Q: What surface does this nanobody cover on its target, a Rieske domain-containing protein from Actinomycetes?

The target sequence is: MEVRVGSVEDVRRDGCRTVDVNGRRVGVISVGEEFYAISDRCPHMGASMCAGSLSGTLVAAGPHEYVYGKAGRVIRCPWHGWEFDIESGRSLLEPKRVGLKTYRVTQQDGEVVLHV

The starting nanobody is: EVQLLESGGGLVQPGGSLRLSCAASGFRFRFFFTSWVRQAPGKGPEWVSGITGDGGGTYYADSVKGRFTISRDNSKNTLYLQMNSLRAEDTAVYYCAKPYASPDGHEFDYRGQGTLVTVSS

The predicted pose of the binder on its target:
Amino acid sequence: MEVRVGSVEDVRRDGCRTVDVNGRRVGVISVGEEFYAISDRCPHMGASMCAGSLSGTLVAAGPHEYVYGKAGRVIRCPWHGWEFDIESGRSLLEPKRVGLKTYRVTQQDGEVVLHV
Amino acid sequence: EVQLLESGGGLVQPGGSLRLSCAASGFRFRFFFTSWVRQAPGKGPEWVSGITGDGGGTYYADSVKGRFTISRDNSKNTLYLQMNSLRAEDTAVYYCAKPYASPDGHEFDYRGQGTLVTVSS
């Protein structure tokens, strides 16, 4: 099923746009040239993920060295700061136990299209 | 249209201080992690500092830790960098940036003219 989310320009301006798909909230995230889609419901207490923020995390840069990376690849829950990778949906702290369902998103004729 | 407008640069002596500002418009500022990136003459861009959209997480390159403080005011769509104990090696054009993802692997989009900081006796 295809759901039209909005124009590329509007979704980029919003950063994250929530759509309702049969009673489920899906957040469509824009980062630069790319779009991602995740469940908009934080598994902790149900907060809207689109009401949160986009960030990165520390990554290894060599033996015993860490730098800030993955900027724009992590979404943070607005209530308690739970962090999820926007491509895989997995929690950064408990990746094997906690995650957000992810969805395919495409661009068609200047529109962002969610595939469910 | 996304705009990032840097200001507050200037000439300062070693050990001095400056406060940079970045006015953001054209996007939902509060949603995005934002950063300062600097480029010294003849060198590639260097990430300096970043802050989460809610302001709850701040991050610094080792070269500036303890000397620079990043902050934001989401009600004014403005990012700040307080720079203390400035050194000659901090001389650079400073840009504010939002996250960027592309097939080429770029992580930051900095579109402003930047603001020049010169640290010299």

A: It covers several strands and their neighbouring loops and short helices, including the target's hydrophobic Leu54 and Tyr68 and charged Glu33 and Arg76. Numbering is sequential along each chain, not by an antibody scheme. All structures and outcomes here come from computation, not from an assay. Each mutant is built on and compared with the best design so far, called the parent sequence.

Q: I'm deciding whether to order the F108M mutant. Does it bind better or worse than the parent sequence?

A: Far worse; predicted binding drops sharply. The binder's Phe108, in CDR3, rests against target Ala71, and with methionine there the nanobody has no reliable placement. A rigid ring may fit that spot in a way a flexible chain cannot.

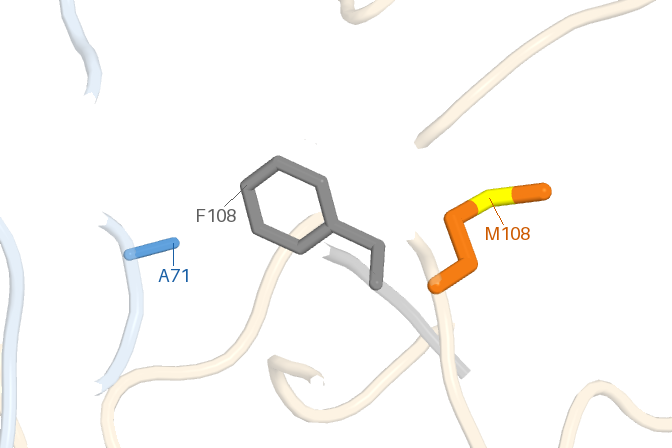
F108M beside target Ala71, with the old side chain gray, the new one orange and target residues blue. Here and below, any dashes link polar atoms that lie close in one sampled model; the text goes by what most predictions agree on, which may be fewer bonds.

Q: What happens to binding with R28K, F32R and Y59K?

A: It is predicted to get much weaker. In the parent sequence, Arg28 hydrogen-bonds to the backbone of target Arg13, Asp14 and Cys50, Phe32 lies against target Gly15 and Leu54, and Tyr59 meets target Tyr68. The mutant's position is uncertain. Trading two packing rings for charges is plausibly costly, but no single edit can be blamed.

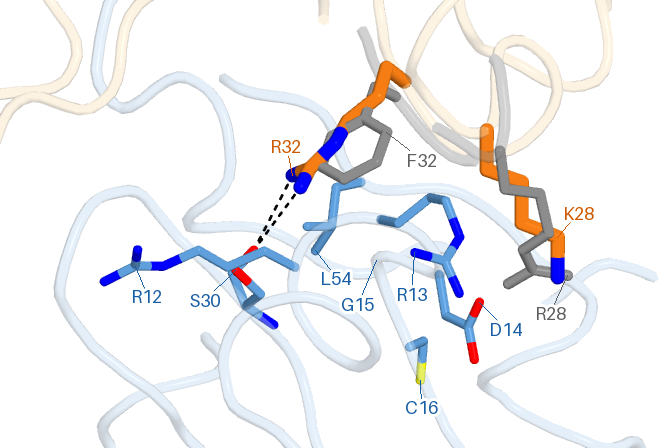
R28K and F32R with target Arg12 through Cys16, Ser30 and Leu54.

Q: Where does the P103K mutant land relative to the parent sequence?

A: On par in the predictions. The binder's Pro103 only grazes target Glu33 and Glu34, and lysine just brushes Glu34. Opposite charges are close, but no salt bridge forms. The parent sequence stays unchanged.

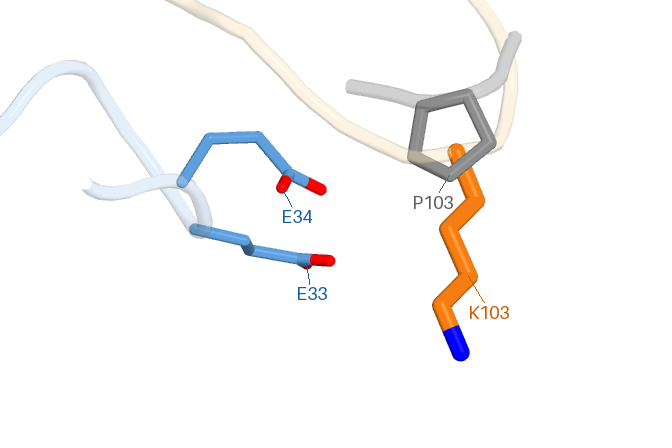
P103K near target Glu33 and Glu34.

Q: Would you classify R30K with Y100M as affinity-enhancing, affinity-reducing or neutral?

A: Affinity-reducing, as modelled. The binder's Arg30 has only marginal contact with target Ala51 and Ser53, whereas its Tyr100 lies over target Gly32 and Glu33 and hydrogen-bonds to that glutamate. Methionine has neither ring nor hydroxyl, a possible cause, although the edits come together and the mutant's placement is unresolved.

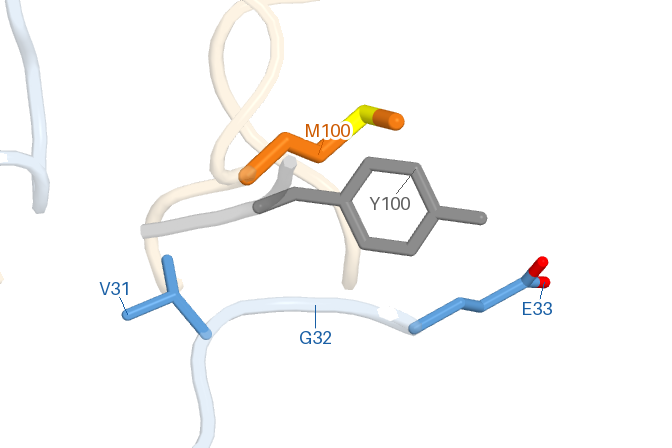
Y100M with target Val31, Gly32 and Glu33.

Q: Does the F32S mutant bind better or worse?

A: Far worse, by prediction. Serine is too small and polar to cover target Gly15 and Leu54 as the binder's Phe32 does, and no dependable complex emerges. This lone edit suggests that hydrophobic cover from CDR1 matters here.

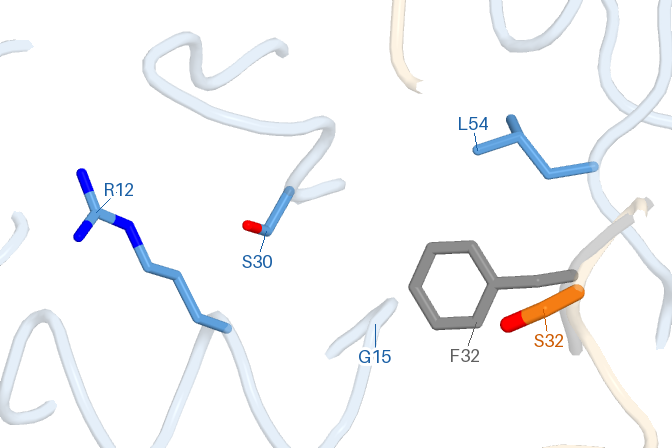
F32S overlaid on the parent sequence's pose, with target Arg12, Gly15, Ser30 and Leu54.

Q: What happens to binding if we go with F31S?

A: Computed binding gets much weaker. The binder's Phe31 nestles among target Gly15, Cys16, Ile29, Gly52, Ser53, Leu54 and Ile75, and shares a backbone hydrogen bond with Leu54. The mutant cannot be placed with confidence, probably because serine leaves this largely nonpolar pocket empty.

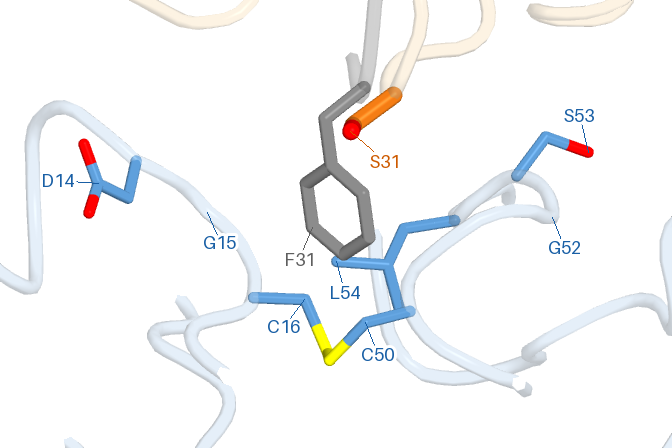
F31S among target residues including Gly15, Cys16, Gly52, Ser53 and Leu54.

Q: Where does a mutant with F33A, G56R and P103K land?

A: Above the parent sequence in predicted binding, so all three edits carry forward. The binder's Ala33 keeps the backbone bond to target Leu54 and the contact with Ser55, but gives up the ring's contacts with Tyr68 and Ala71. Its Arg56 hydrogen-bonds to the backbone of target Pro78 and Trp79, though close to the like charge of target Arg76, which loses its salt bridge to binder Asp54. Binder Lys103 still only brushes target Glu34.

Elsewhere, binder Arg28 gains packing against target Asp14, and binder Tyr59 against target Leu58. A smaller residue 33 may let the nanobody settle differently, but that edit is not isolated.

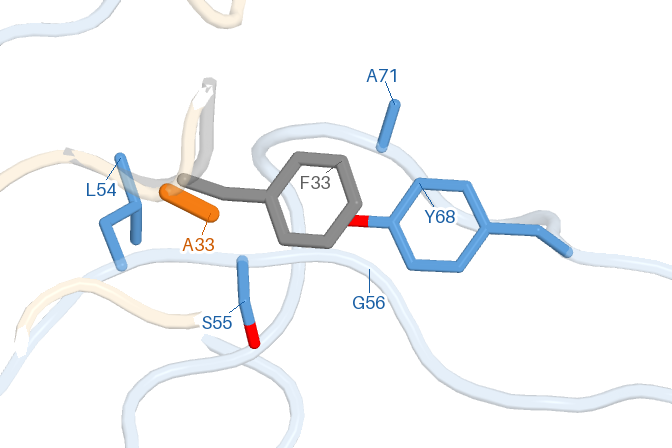
F33A with target Leu54, Ser55, Gly56, Tyr68 and Ala71.

Q: How would you classify G53H, D54Q and F108W together?

A: Strongly affinity-reducing, as predicted. The binder's Gly53 and Asp54 only skim target Ser53, while its Phe108 sits against target Ala71. All three edits add bulk, so crowding is possible, but there is no trustworthy mutant complex to show where.

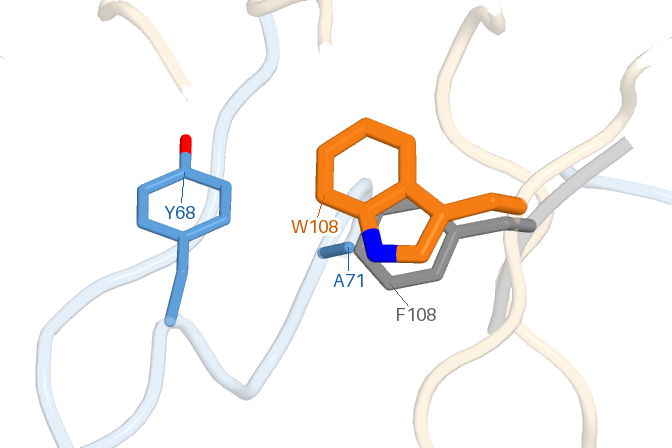
F108W beside target Tyr68 and Ala71.

Q: If I order K103Y, should I expect better or worse binding?

A: Expect far worse binding. The binder's Lys103 hardly contacts target Glu34, yet with tyrosine the nanobody has no settled position. So slight a contact does not explain so large a drop.

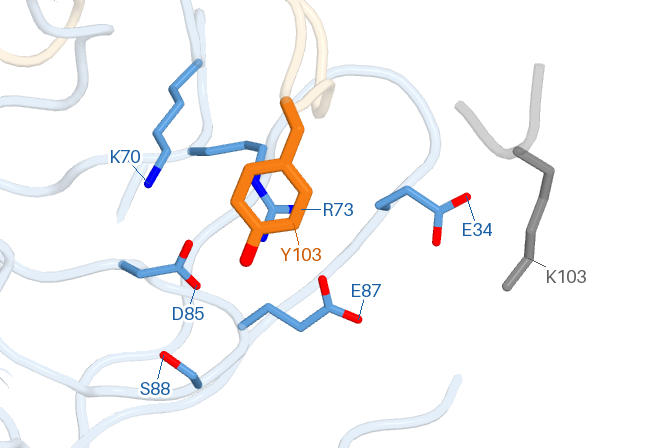
K103Y overlaid on the parent sequence's pose, with target residues including Glu34, Arg73 and Glu87.

Q: What happens to binding with R28N and R56F?

A: Nothing really; predicted binding is roughly unchanged, and neither edit is kept. The binder's Asn28 preserves the contacts with target Arg13 and Asp14 but loses the bond to Cys50. Its Phe56 makes no stable contact, so the bonds to target Pro78 and Trp79 go, while binder Asp54 regains its salt bridge with target Arg76. The losses and the gain may cancel.

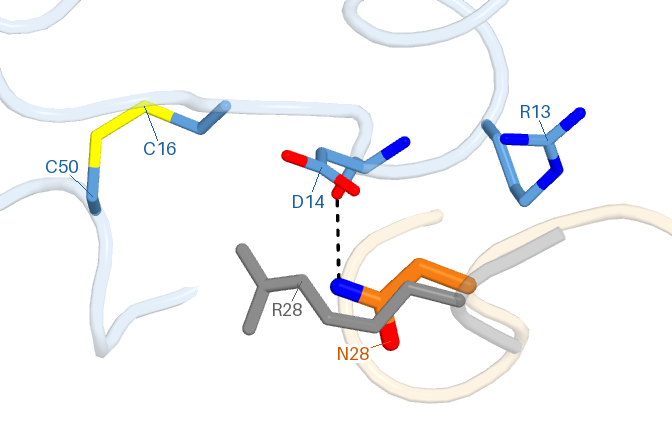
R28N with target Arg13, Asp14, Cys16 and Cys50.

Q: Where does Y100H land relative to the parent sequence?

A: Far below it in the predictions, with no convincing placement. Histidine is aromatic and can hydrogen-bond, but it is shorter than the binder's Tyr100. It may be unable to cover target Gly32 and bond to Glu33 at once.

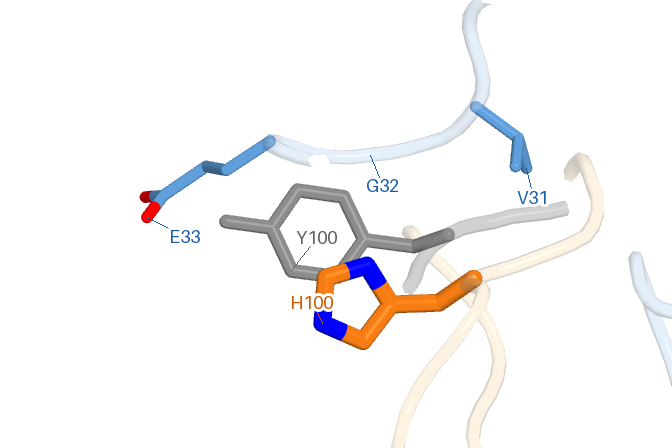
Y100H beside target Val31, Gly32 and Glu33.

Q: Is R56G with Y100A affinity-enhancing, affinity-reducing or neutral?

A: Affinity-reducing, by computation. The binder's Ala100 merely skims target Val31, Gly32 and Ala71, and target Glu33 loses hydrogen bonds to both the tyrosine and the backbone of binder Ala101. Binder Gly56 drops the bonds to target Pro78 and Trp79. The salt bridge from binder Asp54 to target Arg76 returns, but apparently cannot make up the difference.

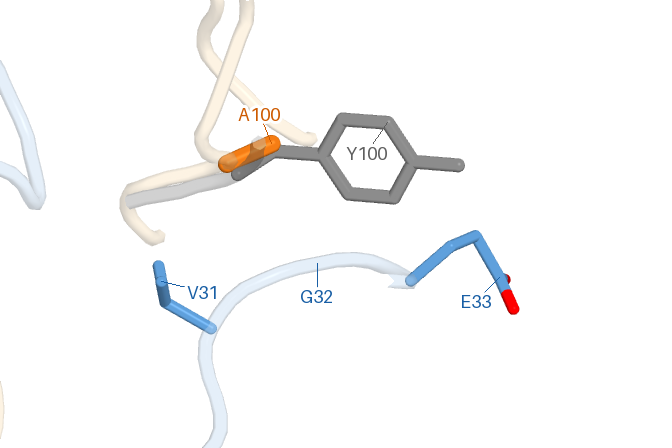
Y100A with target Val31, Gly32 and Glu33.

Q: Does the T52Y mutant bind better or worse?

A: Worse; modelled binding drops. The binder's Thr52 leans on target Arg76, and tyrosine keeps that contact while adding packing against target Ser55 and a hydrogen bond to Glu83. However, binder Ala101 loses its packing with target Glu34, and binder Phe108 with target Ala71. The larger residue seems to gain contacts in CDR2 at the expense of CDR3.

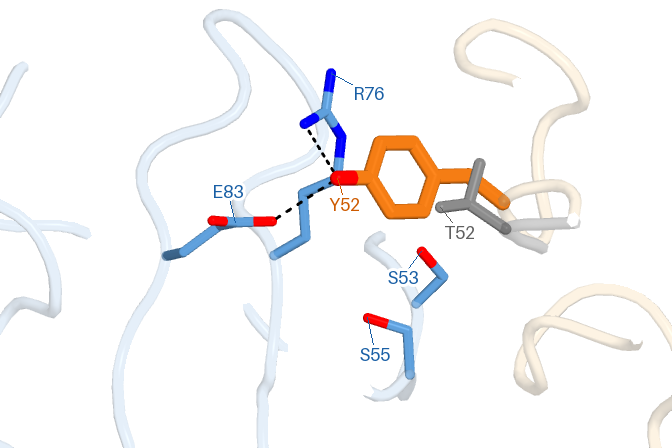
T52Y with target Ser53, Ser55, Arg76 and Glu83.

Q: What happens if we go with K103V?

A: Predicted binding gets much weaker, and the complex becomes uncertain. Again, the faint contact between binder Lys103 and target Glu34 offers little explanation. Lost charge is an incomplete answer too, since proline and lysine perform alike in the starting design.

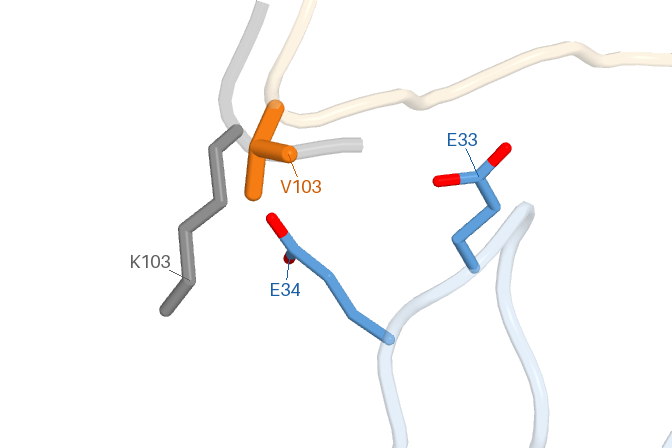
K103V near target Glu33 and Glu34.

Q: Where does the mutant with R56K and E107T land?

A: Above the parent sequence, as computed, and it takes over that role. The binder's Lys56 gives up arginine's bonds to target Pro78 and Trp79 and only grazes target Arg76. Binder Thr107, like the glutamate it replaces, hardly reaches target Ala71. Reduced repulsion from Arg76 could help, though the two edits' contributions cannot be separated.

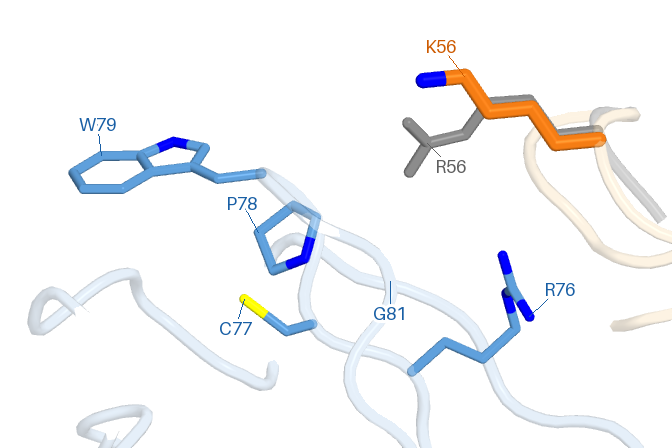
R56K with target Arg76, Cys77, Pro78, Trp79 and Gly81.

Q: How would you classify F31I, D54Q and P99M together?

A: Strongly affinity-reducing in the predictions. In the current parent sequence, Phe31 fills the pocket beside target Leu54, Asp54 forms a salt bridge with target Arg76, and Pro99 rests on target Gly72. The edits remove an aromatic ring, a negative charge and a backbone constraint. Any could matter, and the mutant has no reliable placement.

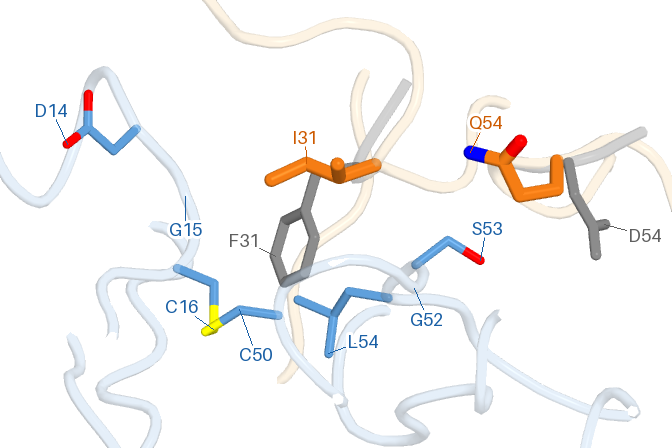
F31I and D54Q overlaid on the parent sequence's pose, with target residues including Gly15, Cys16, Ser53 and Leu54.

Q: I'm considering D54F with Y100R. Is binding better or worse?

A: Far worse; predicted binding falls steeply, leaving no clear arrangement. Phenylalanine cannot replace the salt bridge from binder Asp54 to target Arg76. Arginine at binder position 100 might seem a match for target Glu33, but any attraction appears insufficient to offset losing both that bridge and the tyrosine.

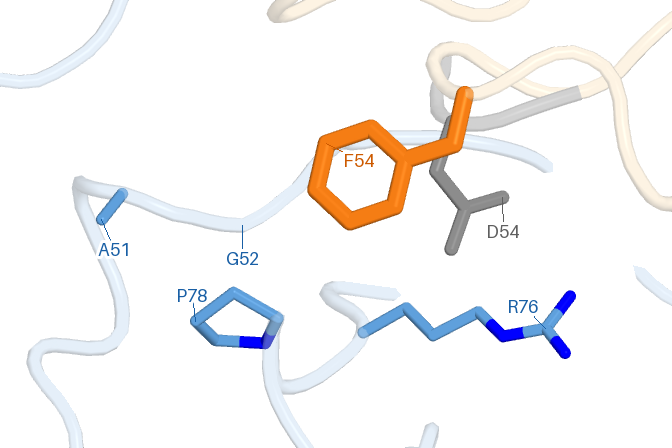
D54F with target Ala51, Gly52, Arg76 and Pro78.

Q: What happens to binding with D54N alone?

A: It is expected to get much weaker, and the nanobody's position becomes doubtful. Asparagine is nearly the same size as the binder's Asp54 but neutral. This points to charge pairing with target Arg76 as important in this parent sequence, even though the previous one manages without it.

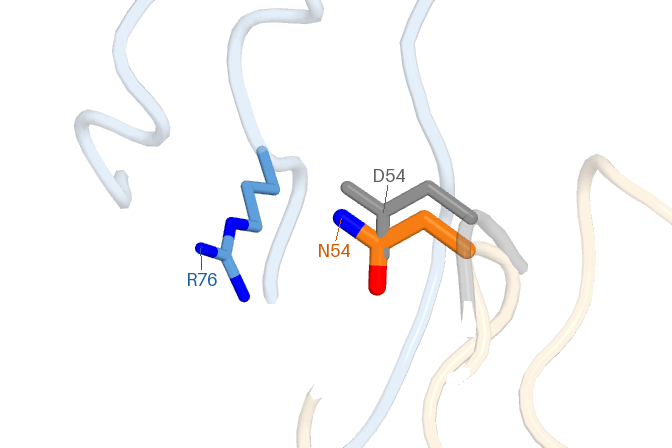
D54N beside target Arg76.

Q: Where does T52S land relative to the parent sequence?

A: Above it in predicted binding, and the edit is kept. Binder residue 52 shifts its packing from target Arg76 to Ser55. Binder Gly53 gains a backbone bond with target Leu54, and binder Asp54 adds a backbone hydrogen bond to target Ser53 and packing against Arg76.

In exchange, binder Ala33 and His106 lose their bonds to the backbone of target Leu54 and Ala71 respectively, and binder Phe108 loses contact with target Tyr68. Removing a methyl group may let CDR2 sit closer, which fits the poorer result with bulky tyrosine.

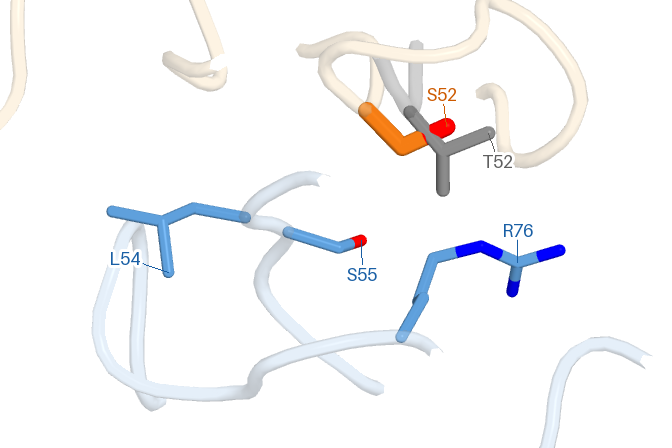
T52S with target Leu54, Ser55 and Arg76.

Q: Which design is best overall?

A: The one carrying F33A, T52S, G56K, P103K and E107T, whose predicted binding is far better than the starting nanobody's and whose interface is modelled with confidence.

Its sequence is: EVQLLESGGGLVQPGGSLRLSCAASGFRFRFFATSWVRQAPGKGPEWVSGISGDGKGTYYADSVKGRFTISRDNSKNTLYLQMNSLRAEDTAVYYCAKPYASKDGHTFDYRGQGTLVTVSS

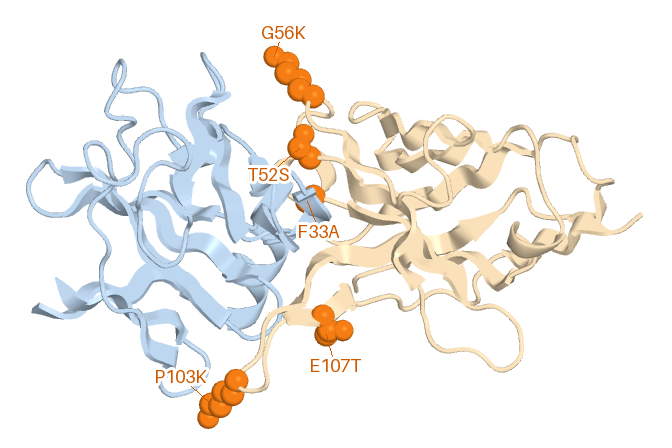
The whole final complex, with the target pale blue, the binder pale orange and side chains that differ from the start as orange spheres.

Q: What does this target want from a binder?

A: The predictions favor phenylalanines at binder positions 31 and 32 over the patch around target Gly15 and Leu54, and aspartate at binder position 54 to pair with target Arg76. In CDR3, they favor Tyr100 against target Gly32 and Glu33, and Phe108 against target Ala71.

Around those anchors, they favor a small serine at binder position 52. The binder's Ala33, Lys56 and Thr107 are supported only as parts of combined edits, while its position 103 accepts lysine or proline in the starting design.

The predictions argue against small polar residues at binder positions 31 and 32, bulk at 52, a neutral residue at 54, tyrosine or valine at 103, and even plausible substitutes such as histidine at 100 or methionine at 108.